# Nanobody substitutions at the surface of a pyridoxamine 5'-phosphate oxidase domain

An arginine on an exposed strand marked the binding site, offering both a positive charge and a long side chain to pack against. It belonged to the target, a pyridoxamine 5'-phosphate oxidase N-terminal domain-containing protein from Actinomycetes. All structures and outcomes here came from a predictive model rather than measurement, and real binding may differ.

Target sequence: MSRLDLLDDPAYLAFWRARHLCTVSTPRPDGTLHVTPMGIVLDADRAFAWGITSRTSVKARNIAAYDEGAPVAVCQIDGRHWASLEGVARVLDDPESVREAEERYAVRYKVPRANPQRVALRITLSRVLGRAPEEH

Starting nanobody sequence: DVQLVESGGGLVQAGGSLRLSCAASGFTVSSYMMYWGRQAPGKGREWVSGIISNGSYSAYAKSVKGRFTISRDNAKNTLYLQMNNLKPEDTALYYCAREGTSYSTGDYWGQGTQVTVSS

Predicted complex (target, then binder):
């Protein structure tokens, strides 16, 4: 089916606005997978997803090792409902990108604690999937 | 070596159409997410439209949805913005961009092409 049509589905968008933590899979330099939890925020208007992490994290180092961006996957689960995002991630450390990622994180989750090592993860989406709760 | 050169701007009456082109060199347009932005005098930059690397999805700012169409020609390594039903508020410097890489100094931008829509 269409790879990104769910970005136009109001129920899917509502599921991504509700507070759920996600798992994020990143490729190690040897190609094996690393999976850890983190908060992810969907930016449906631009077909991006955003996250924040420390520049020293394993996920940030995995992503940065891929010169043209790293293939990544994101999943959130709530009982029988779930959503996943697939795309190519990049690590951004310019102040404007970090501020944007932090602001989006704060809207979905909470104001993040100060972190001088903060970087943004920006994922350019290629496929979205899921079975969101029906909206009312 | 990454260069983006926009063309196709000009003066047009309200209700008219223009097609902007962005000639890319130093990279293959189908390998990256590409987008158009604009900046009106005295205003901040506004994201206008983007197309993902595999070409299967295009996104549009609310203000232009239904009037503008982003496309690309991989053989010519060129990105396009077809602008229909132009309005005076579309008057701006239009620039194309390619997303940057991890820890780069940001995305790559062209110098832009001016679009002026008269009432």
């Amino acid at each position: 089916m269409s790879r990104l049509d769910l970005l136009d589905d109001p129920a899917y968008l509502a599921f991504w606005r509700a507070r759920h933590l996600c798992t994020v899979s990143t490729p190690r330099p040897d190609g094996t997978l690393h999976v850890t939890p983190m908060g992810i925020v969907l930016d449906a208007d631009r077909a991006f997803a955003w996250g924040i992490t420390s520049r020293t994290s394993v996920k940030a180092r995995n992503i940065a090792a891929y010169d043209e961006g790293a293939p990544v996957a994101v999943c959130q689960i709530d009982g029988r409902h779930w959503a996943s995002l697939e795309g190519v991630a990049r690590v951004l450390d310019d102040p404007e990108s970090v501020r944007e990622a932090e602001e989006r994180y704060a809207v979905r989750y909470k104001v993040p604690r100060a972190n001088p090592q903060r970087v943004a993860l920006r994922i350019t989406l290629s496929r979205v999937l899921g079975r969101a709760p029906e909206e009312h | 070596d990454v260069q983006l050169v926009e063309s196709g701007g000009g003066l047009v009456q309200a209700g008219g159409s223009l097609r902007l082109s962005c000639a890319a060199s130093g990279f293959t347009v189908s390998s990256y997410m590409m987008y158009w932005g604009r900046q009106a005098p005295g205003k901040g930059r506004e994201w206008v439209s983007g197309i993902i690397s595999n070409g299967s999805y295009s996104a549009y700012a609310k203000s232009v949805k239904g009037r503008f169409t982003i496309s690309r020609d991989n053989a010519k390594n060129t990105l396009y913005l077809q602008m229909n039903n132009l309005k005076p508020e579309d008057t701006a410097l239009y620039y194309c961009a390619r997303e940057g890489t991890s820890y780069s100094t940001g995305d790559y931008w062209g110098q832009g092409t001016q679009v002026t829509v008269s009432s």

Each candidate was made from, and compared with, the best design so far, called the template. Numbering is sequential along each chain rather than by an antibody scheme, and residues belong to the 119-residue nanobody unless assigned to the target.

## CDR1 and the middle of CDR3

The first candidate carried S31K, at a CDR1 serine with no stable target contact. Predicted affinity improved, and K31 entered the template. The lysine found no steady partner either, so the contacts did not explain the gain.

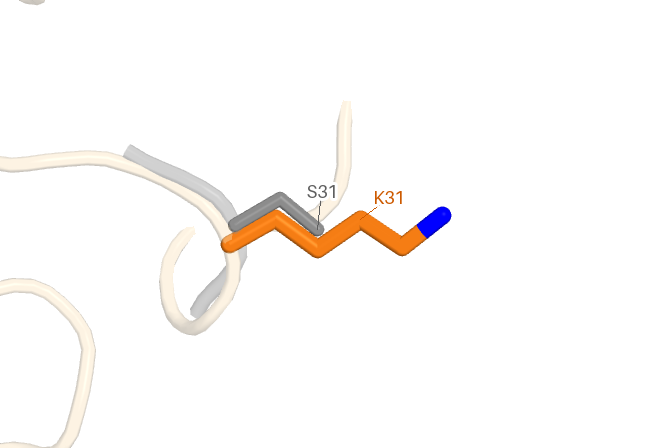
S31K, with the old side chain gray and the new one orange; target residues, blue in close-ups, are too distant to appear here. Only one of the repeated predictions is pictured each time, with dashes for its possible hydrogen bonds; some don't hold up in repeat predictions, and the text doesn't count them.

S102R and Y103W together replaced two CDR3 residues that lay against target A64 and V91 and hydrogen-bonded to the V91 backbone, with Y103 also contacting target D93. The predicted outcome was a large loss of affinity. The nanobody could not be placed reliably, suggesting too little room for one or both larger side chains.

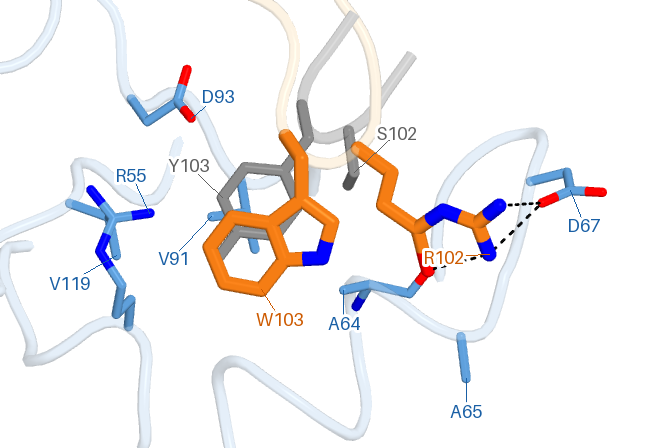
S102R and Y103W, with target R55, A64, V91 and D93 among the residues drawn.

V29F enlarged a CDR1 valine that had no lasting contact with the target. When it was introduced into the template, modelled binding declined. F29 also lacked a target partner, so any effect was presumably indirect, perhaps through the shape of the loop.

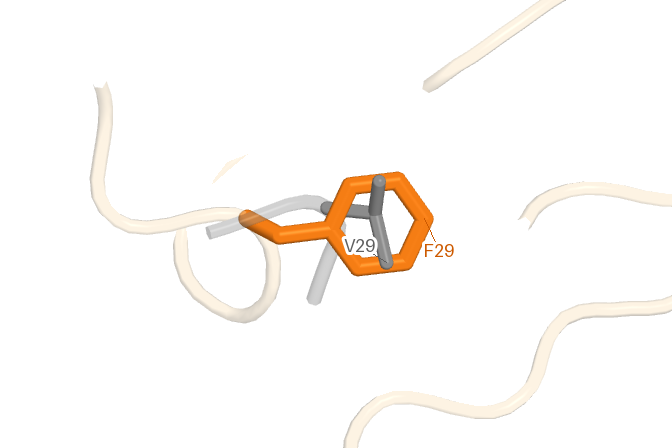
V29F, with no target residue near enough to draw.

Y32W replaced a CDR1 tyrosine that only grazed target E68 and R90. Computed binding went down. W32 rested against target E68, and E99 gained a salt bridge to target R122, so the added contacts left the decline unexplained.

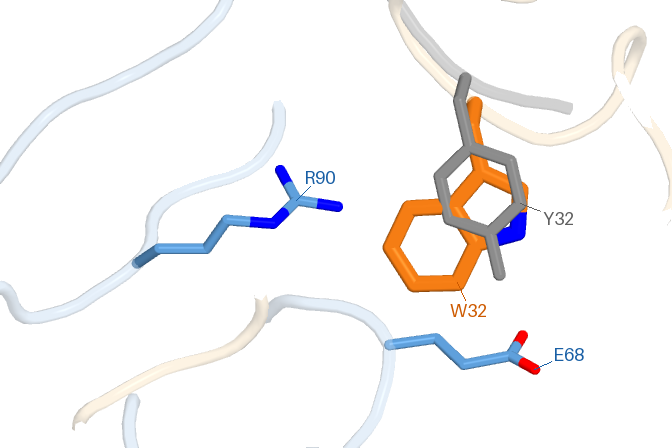
Y32W beside target E68 and R90.

T105G removed the side chain of a CDR3 threonine with no consistent target contact. The nanobody was now expected to bind more readily, and G105 was retained. The glycine lightly brushed target D93 and D94, while K31 gained a salt bridge to target E68. Glycine permits backbone angles that threonine disfavors, which may have helped the loop settle.

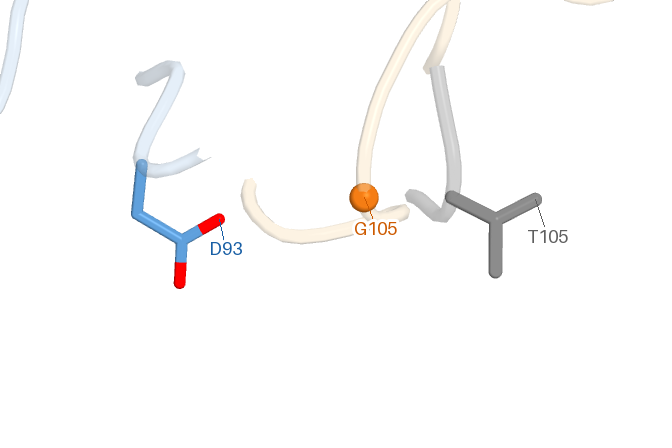
T105G near target D93.

## CDR2 and its CDR1 neighbor

M33Y and N54D were introduced together. In CDR1, M33 had packed against target F48 and T124, while N54 in CDR2 had scarcely reached target S126. Predicted affinity improved, and both substitutions were carried forward.

Y33 preserved the packing and added a hydrogen bond to the backbone of target R46, and D54 formed a salt bridge with target R3. S56 gained a backbone hydrogen bond to target S2. The K31 salt bridge disappeared, as did packing of A59 against target R46 and of Y103 against target V119. The new polar contacts plausibly outweighed these losses, although neither substitution could be credited alone.

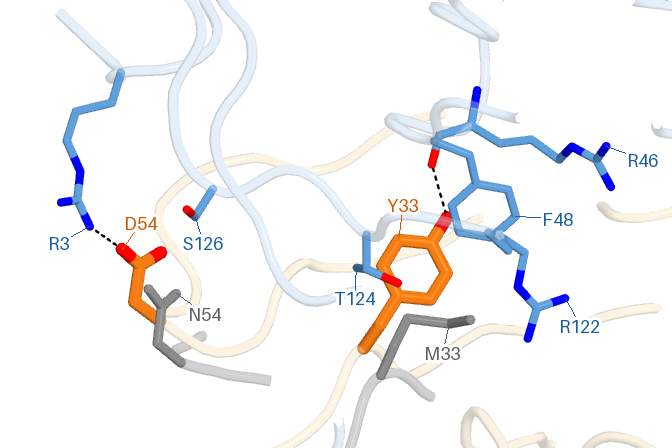
M33Y and N54D with target R3, R46, F48, R122, T124 and S126.

Y57F removed the hydroxyl from a CDR2 tyrosine that sat against target L4, L7 and A47 and, in this template, hydrogen-bonded to target D8. The prediction was a loss of affinity. F57 kept the nonpolar contacts and A59 again packed against target R46, which left the missing hydrogen bond as the likely cause.

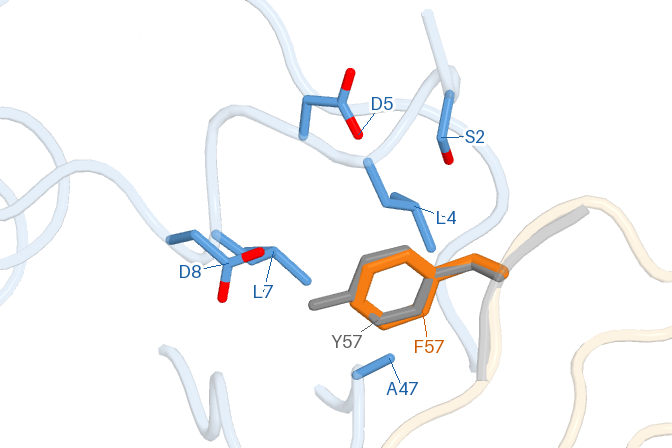
Y57F among target S2, L4, D5, L7, D8 and A47.

## The target's strands and their flanks

V29F was next paired with E99D. V29 had no stable target contact, whereas E99 in CDR3 lay along target R90, formed a salt bridge with it and hydrogen-bonded to target T124. With the pair in the template, modelled binding declined sharply.

D99 kept those interactions and added a salt bridge to target R122, while F29 remained without a partner. K31 regained its bridge to target E68, but S56 lost its bond to target S2. The shorter acid may have shifted the nanobody, though V29F had been unfavorable alone and could have contributed.

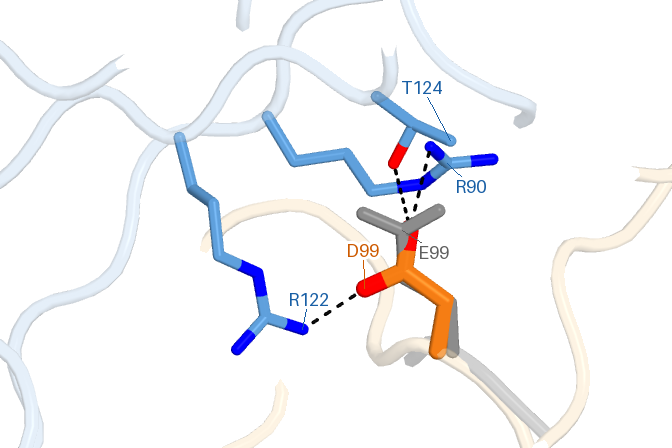
E99D with target R90, R122 and T124.

E99P and T101I replaced the same glutamate and a threonine that skimmed target D67, R90 and V91. Computed binding went down steeply, and no dependable bound arrangement emerged. Proline removed the charge that paired with target R90 and restricted the backbone, either of which could have mattered, but its effect was not separated from that of T101I.

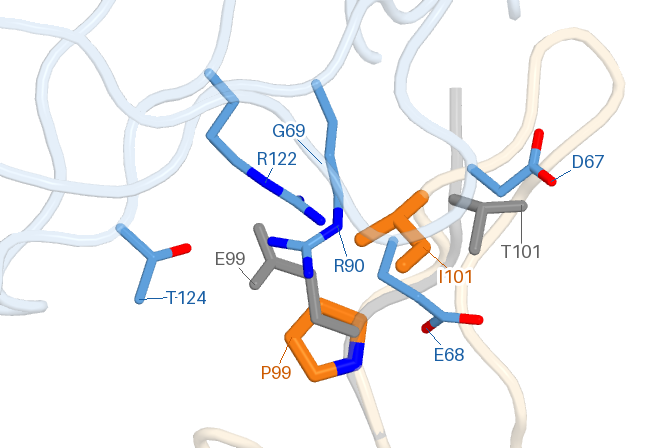
E99P and T101I laid onto the earlier design's pose, near target D67, E68, R90, R122 and T124.

Y33F and Y57L replaced two tyrosines that combined packing with hydrogen bonds, to the target's R46 backbone and D8 respectively. This candidate was expected to bind far less readily.

F33 still contacted target F48 and T124, but both hydrogen bonds were gone. L57 kept target L4 while exchanging L7 and A47 for the target's R3 and S126. I52 lost target L4, S56 switched its hydrogen bonding from target S2 to R3, and Y103 regained target V119. The lost hydroxyls and an apparent displacement of CDR2 may both have contributed.

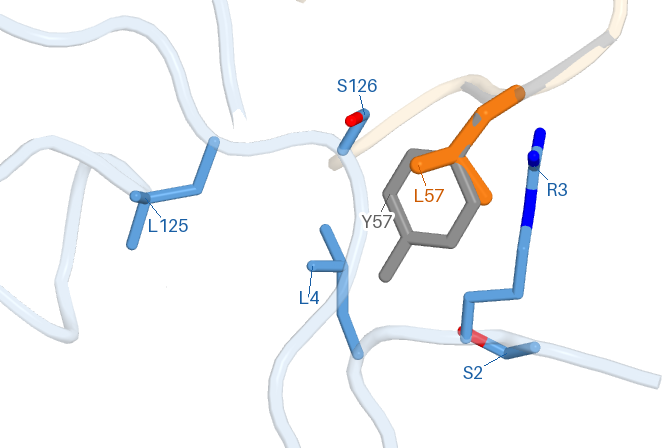
Y57L, with the old binder laid onto the new pose, beside target S2, R3, L4, L125 and S126.

S102I altered only the serine that nestled against target A64 and V91 and bonded to the V91 backbone. Predicted affinity worsened greatly, and the complex could not be modelled with confidence. Isoleucine is bulkier and has no hydroxyl, so crowding, loss of the hydrogen bond or both were plausible causes.

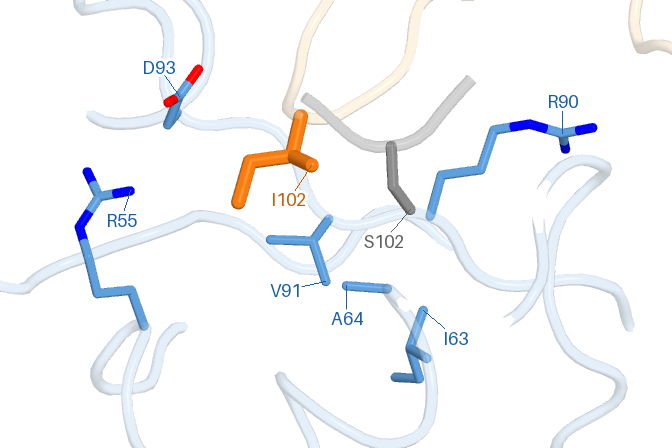
S102I among target R55, I63, A64, R90, V91 and D93.

Y32F removed the hydroxyl of a tyrosine that by then hydrogen-bonded to target E68. The predicted outcome was essentially no change in affinity, and the template kept Y32. F32 made only glancing contact with target E68 and R90, suggesting that the bond contributed little.

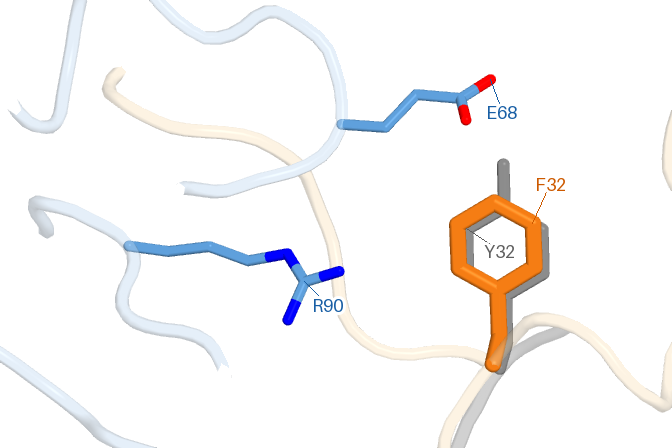
Y32F beside target E68 and R90.

D54W and G100W replaced the aspartate paired with target R3 and a CDR3 glycine whose backbone hydrogen-bonded to target R90. When both were introduced, modelled binding declined severely. No trustworthy placement was obtained. A tryptophan probably fitted poorly where the backbone approached the target so closely, although neither substitution was tested alone.

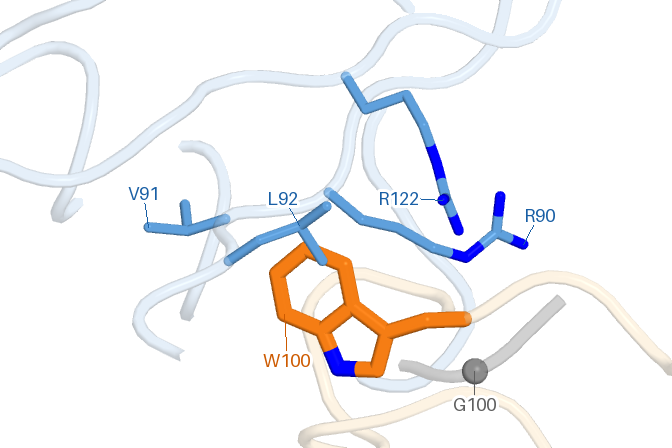
G100W laid onto the earlier design's pose, with target R90, V91, L92 and R122.

D107Y exchanged a CDR3 aspartate that formed a salt bridge with target R122. Computed binding went down by a wide margin. The tyrosine packed against the same arginine and hydrogen-bonded to it, but these neutral contacts apparently could not replace the charge pairing.

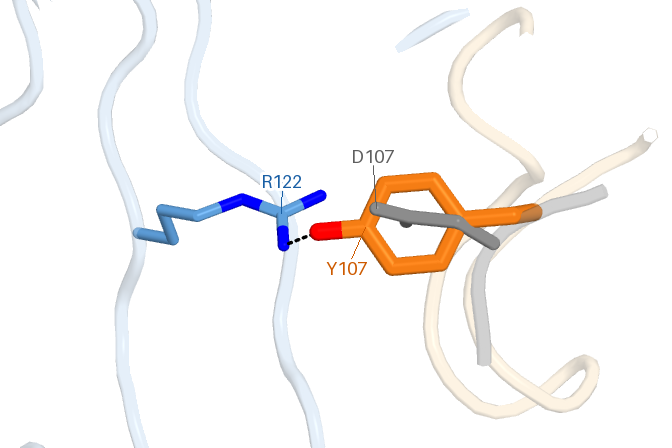
D107Y beside target R122.

## The edge of CDR2 and the CDR3 loop

A59Y enlarged a CDR2 alanine in marginal contact with target D45 and R46. The nanobody was now expected to bind much less readily. Y59 pressed against target L4, R46 and A47, while Y57 traded target L7 for S2 and S56 lost its backbone bond to that serine. The added ring seemed to gain contacts by displacing its neighbors.

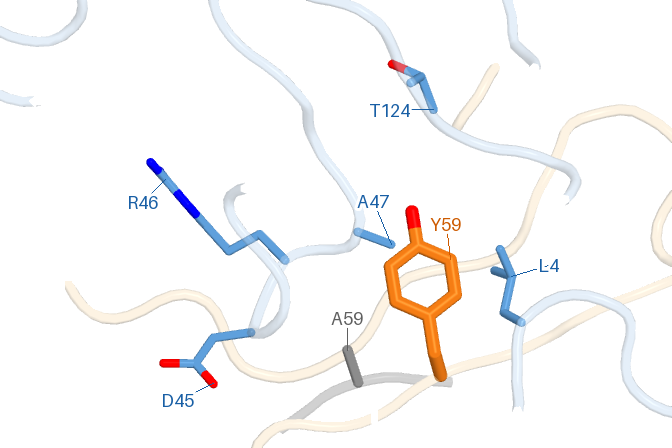
A59Y among target L4, D45, R46, A47 and T124.

T101P replaced the CDR3 threonine that lightly touched target D67, R90 and V91. Predicted affinity was roughly maintained, and the substitution was not adopted. P101 stayed at the fringe of target D67 and R90, Y103 gained packing against target V119, and D54 lost its salt bridge to target R3. The loop apparently tolerated proline at this loosely engaged position.

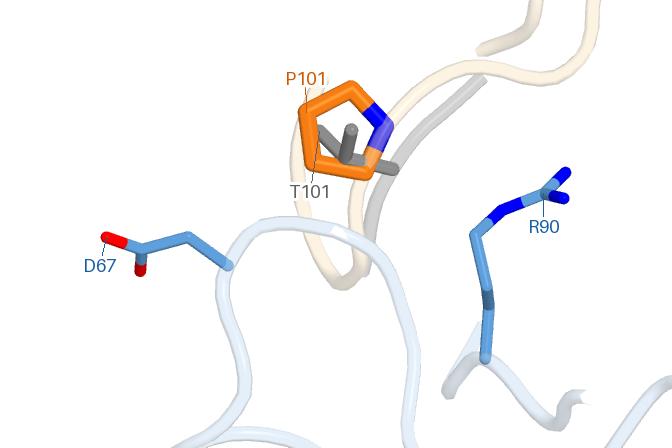
T101P near target D67 and R90.

S102T added a methyl group to the serine that contacted target A64 and V91. The prediction was for about the same affinity, and S102 remained in the template. T102 kept the packing and the hydrogen bond to the target V91 backbone, although D54 lost target R3 and Y103 lost target A64. The contrast with isoleucine suggested that branching was acceptable in a small side chain that retained a hydroxyl.

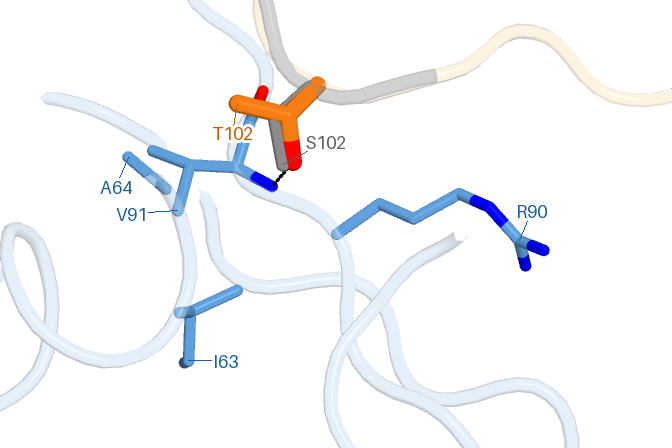
S102T with target I63, A64, R90 and V91.

## The whole interface

The best design carried S31K, M33Y, N54D and T105G. Its predicted binding was far better than that of the starting nanobody, and its interface was modelled with confidence.

Final sequence: DVQLVESGGGLVQAGGSLRLSCAASGFTVSKYYMYWGRQAPGKGREWVSGIISDGSYSAYAKSVKGRFTISRDNAKNTLYLQMNNLKPEDTALYYCAREGTSYSGGDYWGQGTQVTVSS

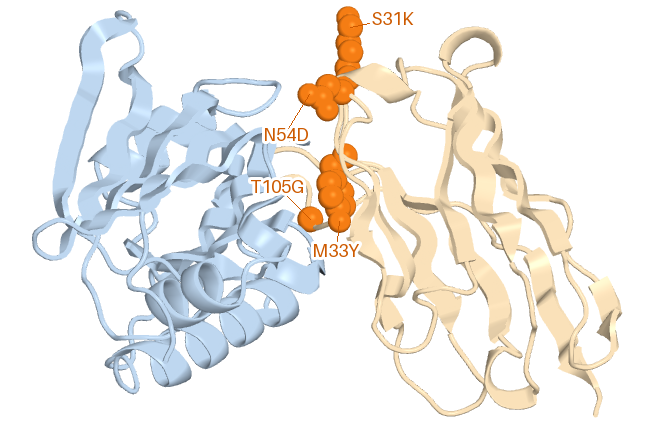
The final complex, with the target pale blue, the nanobody pale orange and side chains that differ from the start as orange spheres.

Along the target's strands, the predictions favored acidic side chains opposite arginines, with E99 facing target R90 and D107 facing target R122. Only the latter was tested by a single substitution. Between them, the preferred CDR3 had glycine at 100, serine or threonine at 102 to bond with the target V91 backbone, tyrosine at 103 and a flexible glycine at 105. The evidence at 100 and 103 came only from paired changes.

At the target's nonpolar patches, the predictions favored tyrosines that could both pack and hydrogen-bond: Y33 against target F48 and T124, and Y57 against target L4, L7 and A47 with its hydroxyl reaching target D8. W47 and I52 supplied further packing but were never varied. Lysine was preferred to serine at 31, and position 32 accepted tyrosine or phenylalanine. D54 complemented target R3, although that salt bridge appeared dispensable.

The predictions disfavored larger side chains at 29, 32 and 59, bulky replacements at 102, loss of the hydroxyl at 57 and an aromatic residue in place of the acid at 107. Overall, they favored matched charges and well-placed hydroxyls over added bulk, even when that bulk made new contacts.